The target was an IS110 family transposase from Bacteroidota.

Target sequence: MIIKYSVGLDVSAADIKACISVIDIEQRVKVQFSKTHSNTKKGLLELYNWIIKSHKSPEIPLVVCMEATGVYHENSAYFY

Starting binder sequence: QSLSRRGQLAIQALRAFAEIVREAEGESAAEFPIERIEFRVSRESEDAEPVLEEAREAAREAGEGRWRFRFVLPLN

The two are predicted to dock like this:
């Protein structure tokens, strides 16, 4: 049973990498979708709309998490 | 007191995104699709505390009672 949506944001100068995951009642995390958006006002608006569209079960709470640190948990070797 | 480039970018993104969310969800008070925004800083970052403090200021300016901010400093 899914109890939460979590959107992780990895912010850089050019873009924002977003990953939406679901968390179940046993605290297991499963990645659902990911997408890269421009770090611009237009790109952030697209990010917001993408989050709303990806929130398939609106009754389940959704949290956005911004990380202000270096290399993120996604395997950076594949993205750099 | 300079912030790291990553910290500065994250805080700028926090401000801009919060403004977009406020504009999109403004007059519709019945539902808030985004329950809260968490801002996470690694304890390994040299500027972790200044970044968190600046983020709290930005969140205060952006989130006038509409949504919640949580600031996270992972364990060592």
């Amino acid at each position: 049973m899914i109890i939460k949506y979590s959107v992780g944001l990895d912010v850089s100068a050019a873009d924002i990498k977003a990953c939406i995951s679901v968390i179940d009642i046993e605290q297991r995390v499963k990645v659902q979708f990911s997408k890269t958006h421009s770090n611009t006002k237009k790109g952030l608006l697209e990010l917001y709309n993408w989050i709303i569209k990806s929130h398939k079960s609106p009754e389940i709470p959704l949290v956005v998490c911004m990380e202000a640190t270096g290399v993120y948990h996604e395997n950076s070797a594949y993205f750099y | 007191q300079s912030l790291s480039r990553r910290g500065q970018l994250a805080i700028q993104a926090l401000r801009a995104f919060a403004e977009i969310v406020r504009e999109a969800e403004g007059e519709s008070a019945a539902e808030f699709p985004i329950e809260r925004i968490e801002f996470r800083v690694s304890r390994e970052s040299e500027d972790a505390e200044p970044v968190l403090e600046e983020a709290r200021e930005a969140a205060r300016e952006a989130g006038e009672g509409r949504w919640r901010f949580r600031f996270v400093l992972p364990l060592n």

All structures, and all gains, losses or ties in binding, were computed rather than measured.

## Design 1: L14→N and F39→R

The binder mutations L14→N and F39→R lowered computed binding relative to the starting design, which remained the baseline. In the first helix, N14 still touched target M66, but in the first strand, R39 lost the phenylalanine's packing against target M66 and A68, and the binder shifted. Polar side chains probably suited this nonpolar patch poorly.

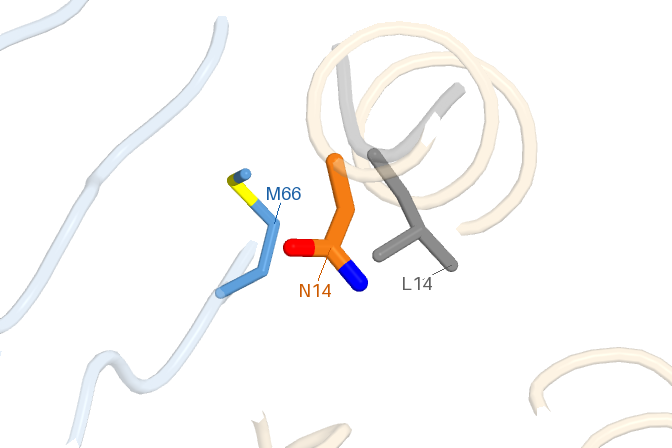
L14→N beside target M66, with the old side chain gray, the new one orange and the target residue blue. Dashes in these pictures mark polar contacts in a single prediction; a bond that most other predictions lack is treated as absent in the text.

## Design 2: L14→F and I20→V

Combining L14→F with I20→V left predicted binding about level, and neither was kept. Both helix positions stayed hydrophobic and retained their target partners: M66 for F14, and L44, L45 and Y48 for V20. Binder F39 lost contact with target M66, at no evident net cost.

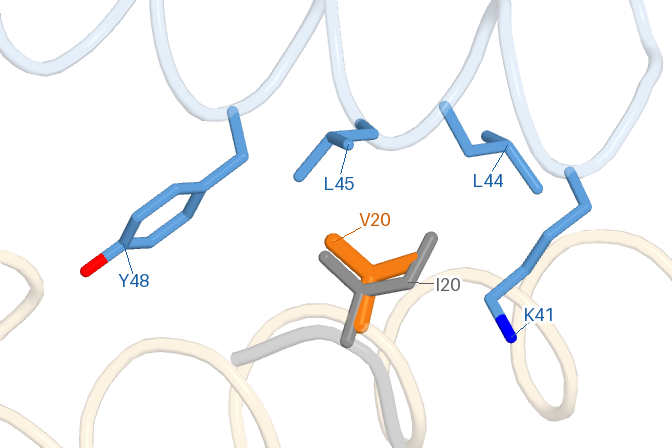
I20→V with target K41, L44, L45 and Y48.

## Design 3: L9→W and I34→Y

The pair L9→W and I34→Y was disfavored by the calculation and dropped. Helix residue W9 reached target S12 as well as A13. In the loop before the first strand, Y34 kept target L62 but exchanged Y48 and V64 for I52, suggesting that the ring fitted the isoleucine's site poorly.

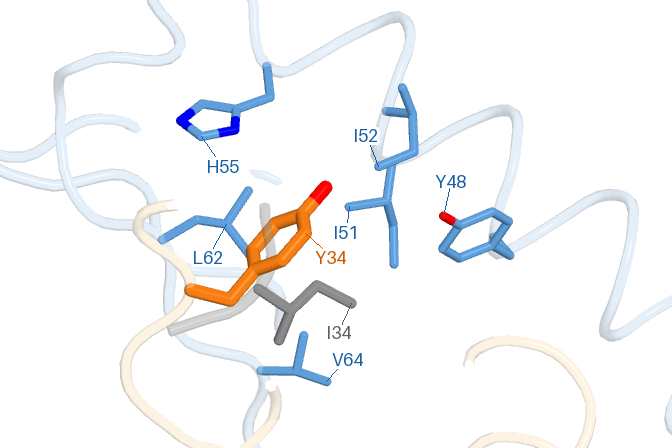
I34→Y with target Y48, I51, I52, H55, L62 and V64.

## Design 4: A24→I and P33→R

For A24→I with P33→R, the predicted effect was positive, and both entered the baseline. Helix position 24 still lay against target Y48, and loop position 33 against target I52, so the contacts did not explain the gain. Isoleucine may have covered more of the tyrosine ring, or removing proline may have relaxed the loop.

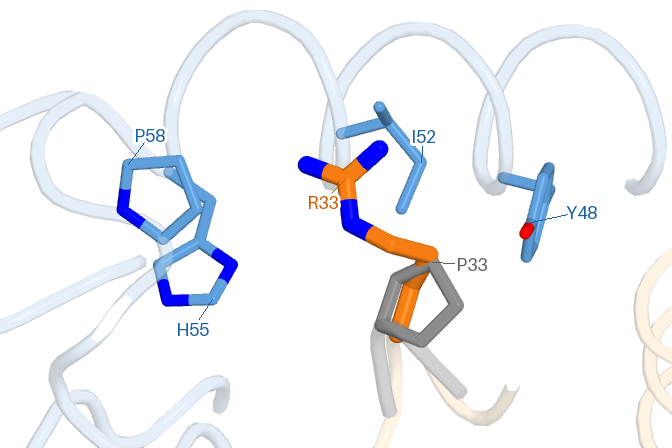
P33→R with target Y48, I52, H55 and P58.

## Design 5: L9→I and S45→D

L9→I and S45→D together were computed to be neutral, and the baseline stood. I9 touched target S12 and A13, as leucine did in the baseline, while loop residue D45 settled against target T69, which serine had only grazed. The binder shifted, gaining some contacts and losing others, which may have balanced out.

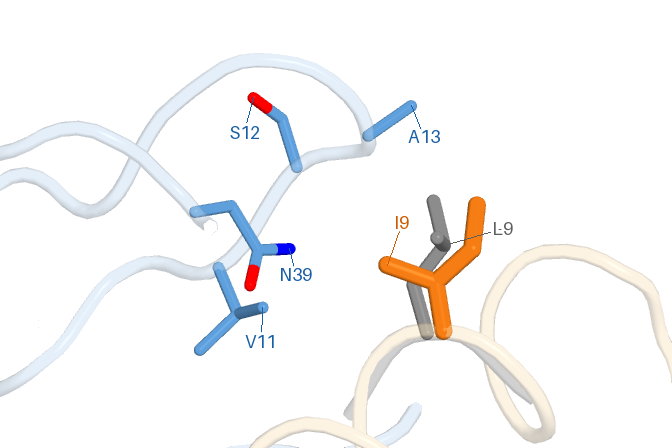
L9→I with target V11, S12, A13 and N39.

## Design 6: A13→I and F39→Y

With A13→I and F39→Y, computed binding went down sharply, and both were discarded. Binder A13 had rested on target V11, and F39 on target M66 and A68. The new complex could not be modelled reliably, so crowding by isoleucine or burial of the tyrosine hydroxyl remained only possible causes.

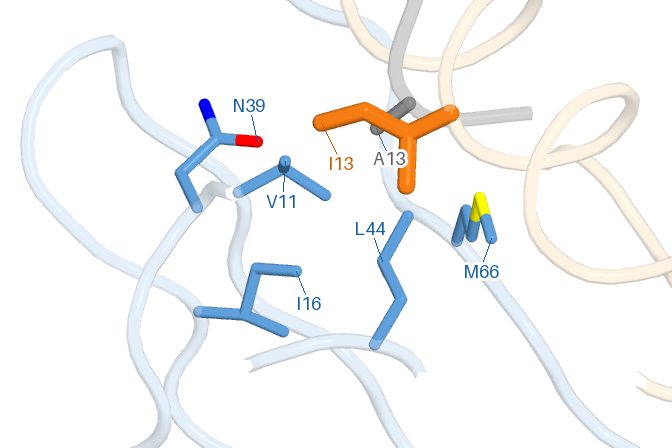
A13→I with target V11, I16, N39, L44 and M66.

## Design 7: A10→V and S42→V

The calculation strongly disfavored A10→V with S42→V, and neither was adopted. On the helix, V10 reached beyond target A68 to V11 and M66. In the loop, V42 lost the serine's backbone hydrogen bond to target T69 and its contact with V71. The binder moved, perhaps because the bulkier valine at position 10 displaced the helix or because the loop lost its anchor.

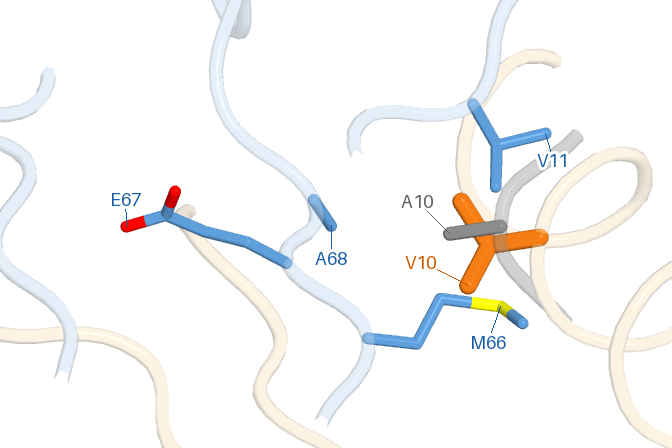
A10→V with target V11, M66, E67 and A68.

## Design 8: R33→L and V72→Y

R33→L and V72→Y had a large negative predicted effect and were set aside. L33 lost the arginine's contact with target I52. In the binder's second strand, V72 had brushed target E74, N75 and S76, whereas tyrosine found no stable partner. In the altered pose, binder I34 also left target Y48 and L62, suggesting that its loop had loosened.

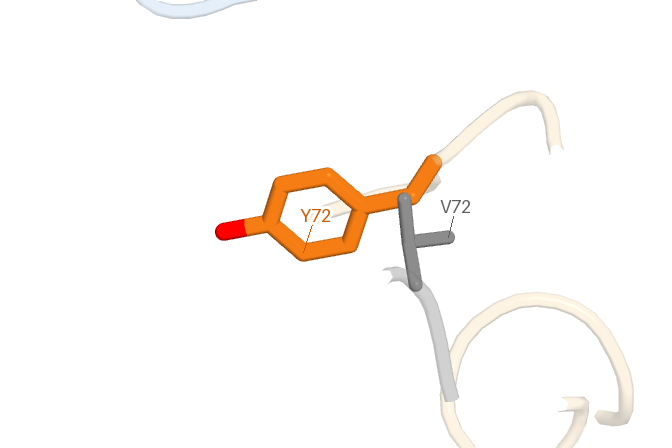
V72→Y, with the old binder laid onto the new pose and no target residue close enough to draw.

## Design 9: I20→D and R33→W

Introducing I20→D and R33→W was computed to be highly unfavorable, leaving the baseline unchanged. D20 traded target L45 for K41, placing a charge beside hydrophobic L44. W33 left target I52 for L47, Y48, I51 and V64. The binder shifted, and target Y48 lost its packing with binder I24 and its hydrogen bond to E25. New contacts, including a salt bridge from binder E23 to target K41, apparently did not compensate.

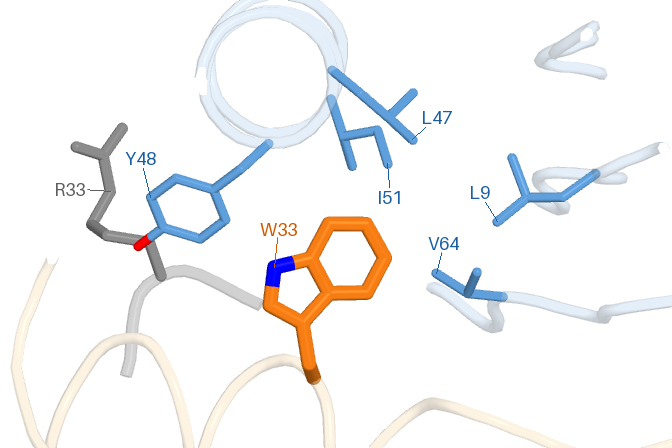
R33→W with target L9, L47, Y48, I51 and V64, with the old binder laid onto the new pose.

## Design 10: R6→H and E38→R

Computed binding fell steeply with R6→H and E38→R, so neither was retained. Helix residue H6 touched target A68 and T69 but lacked the arginine's salt bridge to D10. Position 38 lost its backbone hydrogen bonds to target V64 and M66 and met F79 instead as the binder moved. Arginine can form the same backbone bonds, so the disruption of strand pairing was probably indirect.

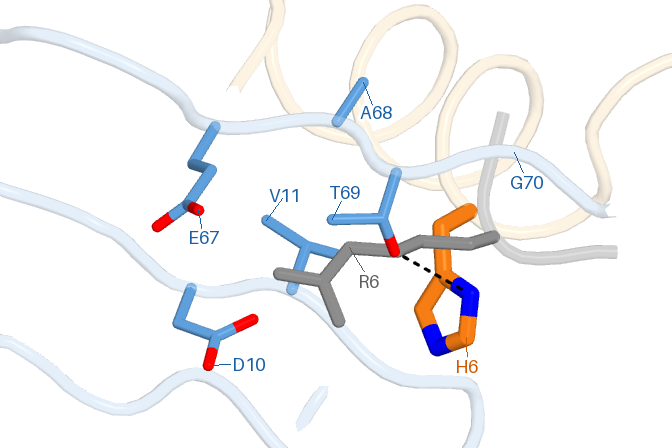
R6→H with target D10, V11, E67, A68, T69 and G70.

## Design 11: I34→R and L75→K

The combination of I34→R and L75→K was strongly disfavored by the calculation and was dropped. R34 abandoned target Y48, L62 and V64 for I52 and a hydrogen bond to H55, plausibly because its charge was unsuited to the hydrophobic site. The pose changed, and neighboring E35 lost its backbone bond to target L62. Near the binder's C-terminus, K75 gave up only a marginal contact with target E74.

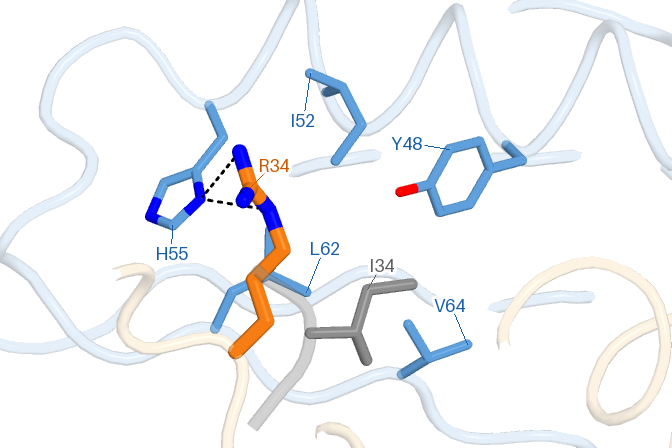
I34→R with target Y48, I52, H55, L62 and V64.

## Design 12: I34→A and F71→L

For I34→A with F71→L, the predicted effect was strongly negative, and the baseline stood. A34 held no lasting target contact, probably being too short to span Y48, L62 and V64. In the second strand, position 71 moved from target F79 to M66, and the repositioned binder lost the salt bridge between its R6 and target D10.

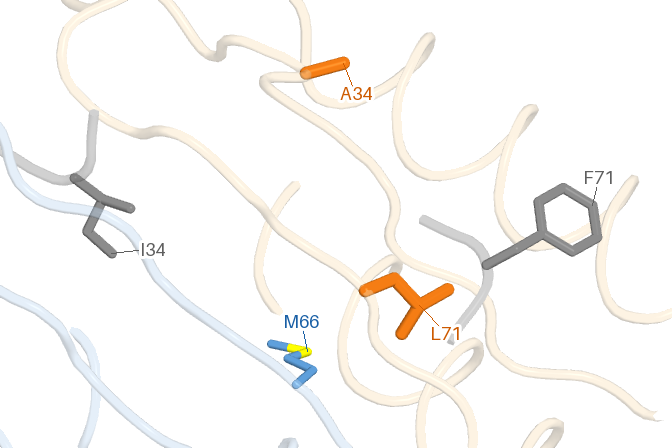
I34→A and F71→L with target M66, with the old binder laid onto the new pose.

## Design 13: R5→Q and I37→L

R5→Q and I37→L made little difference to computed binding and were not carried forward. Helix position 5 lost a glancing contact with target A13, while strand residue L37 sat more firmly against target V64. A peripheral change and a conservative hydrophobic swap thus appeared tolerable together.

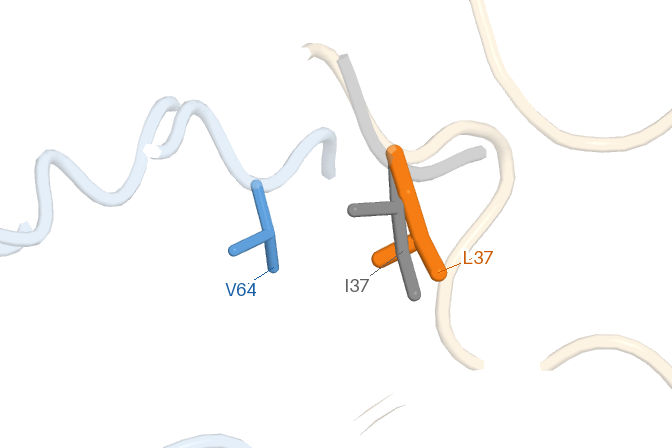
I37→L with target V64.

## Design 14: R36→E and W67→M

With R36→E and W67→M, computed binding went up, and this design became the baseline. Strand residue E36 preserved the packing on target V63 and the backbone bond to V64 while removing a positive charge near target K4. Loop position 67 had no persistent target contact before or after. Relief of repulsion was therefore a plausible cause, although neither mutation was tested alone. The binder also shifted, letting R33 hydrogen-bond to target H55 and touch P58.

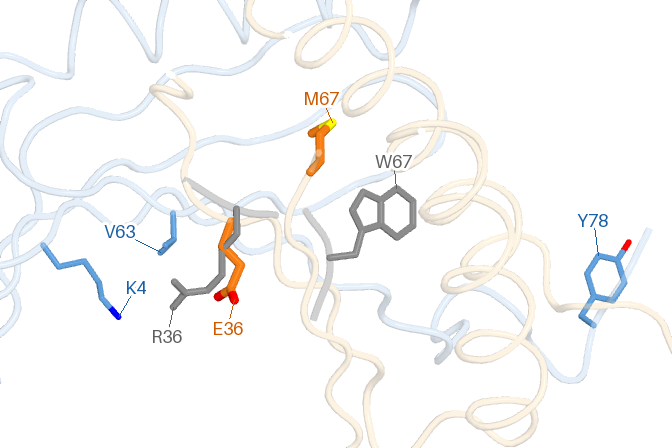
R36→E and W67→M with target K4, V63 and Y78.

## Design 15: L9→I and I20→V

Pairing L9→I with I20→V was computed to be unfavorable, and both were discarded. I9 added a contact with target S12, but V20 lost target L44 and Y48, keeping L45 and gaining K41. Binder R33 also lost its bond to target H55. Valine had preserved the packing in design 2, so any cost of the shorter side chain seemed to depend on context.

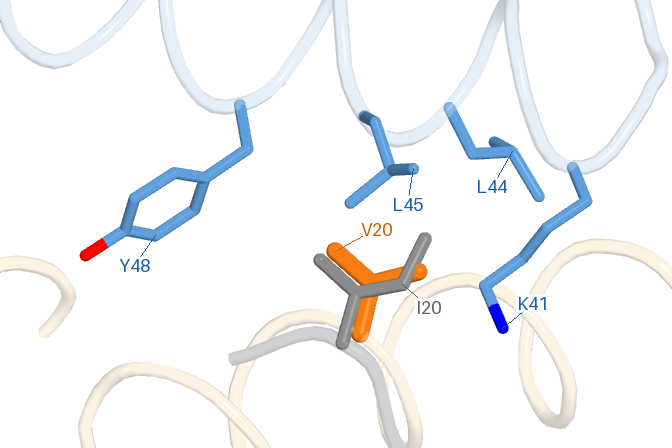
I20→V with target K41, L44, L45 and Y48.

## Design 16: L9→I and E35→S

L9→I with E35→S had a negative predicted effect, and neither was kept. I9 again touched target S12 and A13, and loop residue S35 maintained the backbone hydrogen bond to target L62. These contacts did not account for the decline.

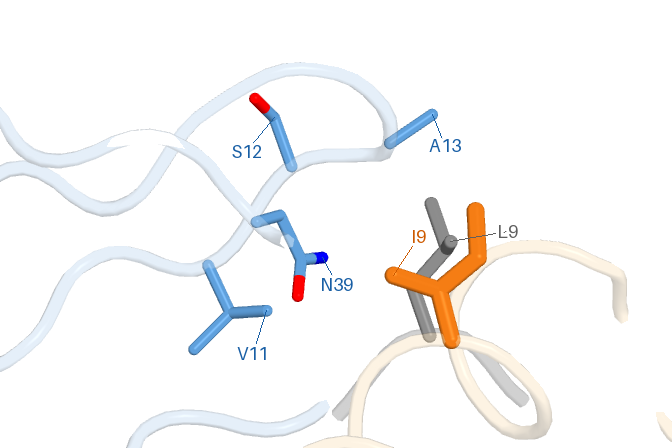
L9→I with target V11, S12, A13 and N39.

## Final design and target preferences

Design 14 was the best overall. It carried A24→I, P33→R, R36→E and W67→M, and its predicted binding was far better than that of the starting design, with a confidently modelled interface.

Final binder sequence: QSLSRRGQLAIQALRAFAEIVREIEGESAAEFRIEEIEFRVSRESEDAEPVLEEAREAAREAGEGRMRFRFVLPLN

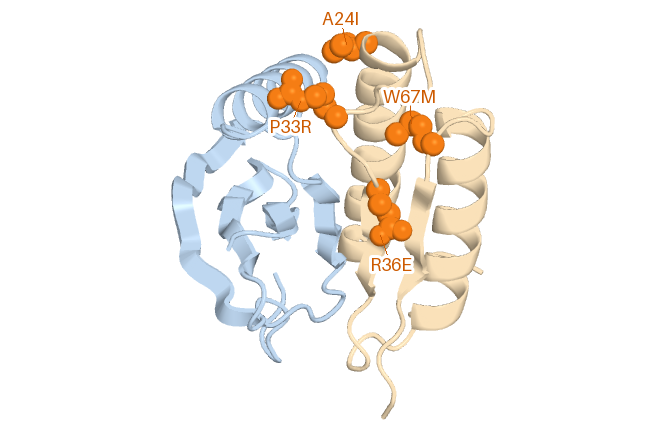
The final complex, with the target pale blue, the binder pale orange and side chains that differ from the start as orange spheres.

Because mutations came in pairs, preferences at single positions were inferred. The predictions favored a binder helix presenting hydrophobic F17, I20, V21 and I24 to the target helix around Y48, with E25 hydrogen-bonding to that tyrosine. Small alanines suited binder positions 10 and 13, facing target A68 and V11, and arginine was retained at position 6. Binder residues 35, 36, 38 and 40 paired through their backbones with the target from L62 to A68. Along this stretch of the binder, the calculations favored arginine at 33, isoleucine at 34, glutamate at 36 and 38, and phenylalanine at 39.

Designs were disfavored when they enlarged binder position 10 or 13, placed a charge at 20, 34 or 39, made 34 tiny or aromatic, replaced R33 with leucine or tryptophan, or broke the backbone pairing with the target strand.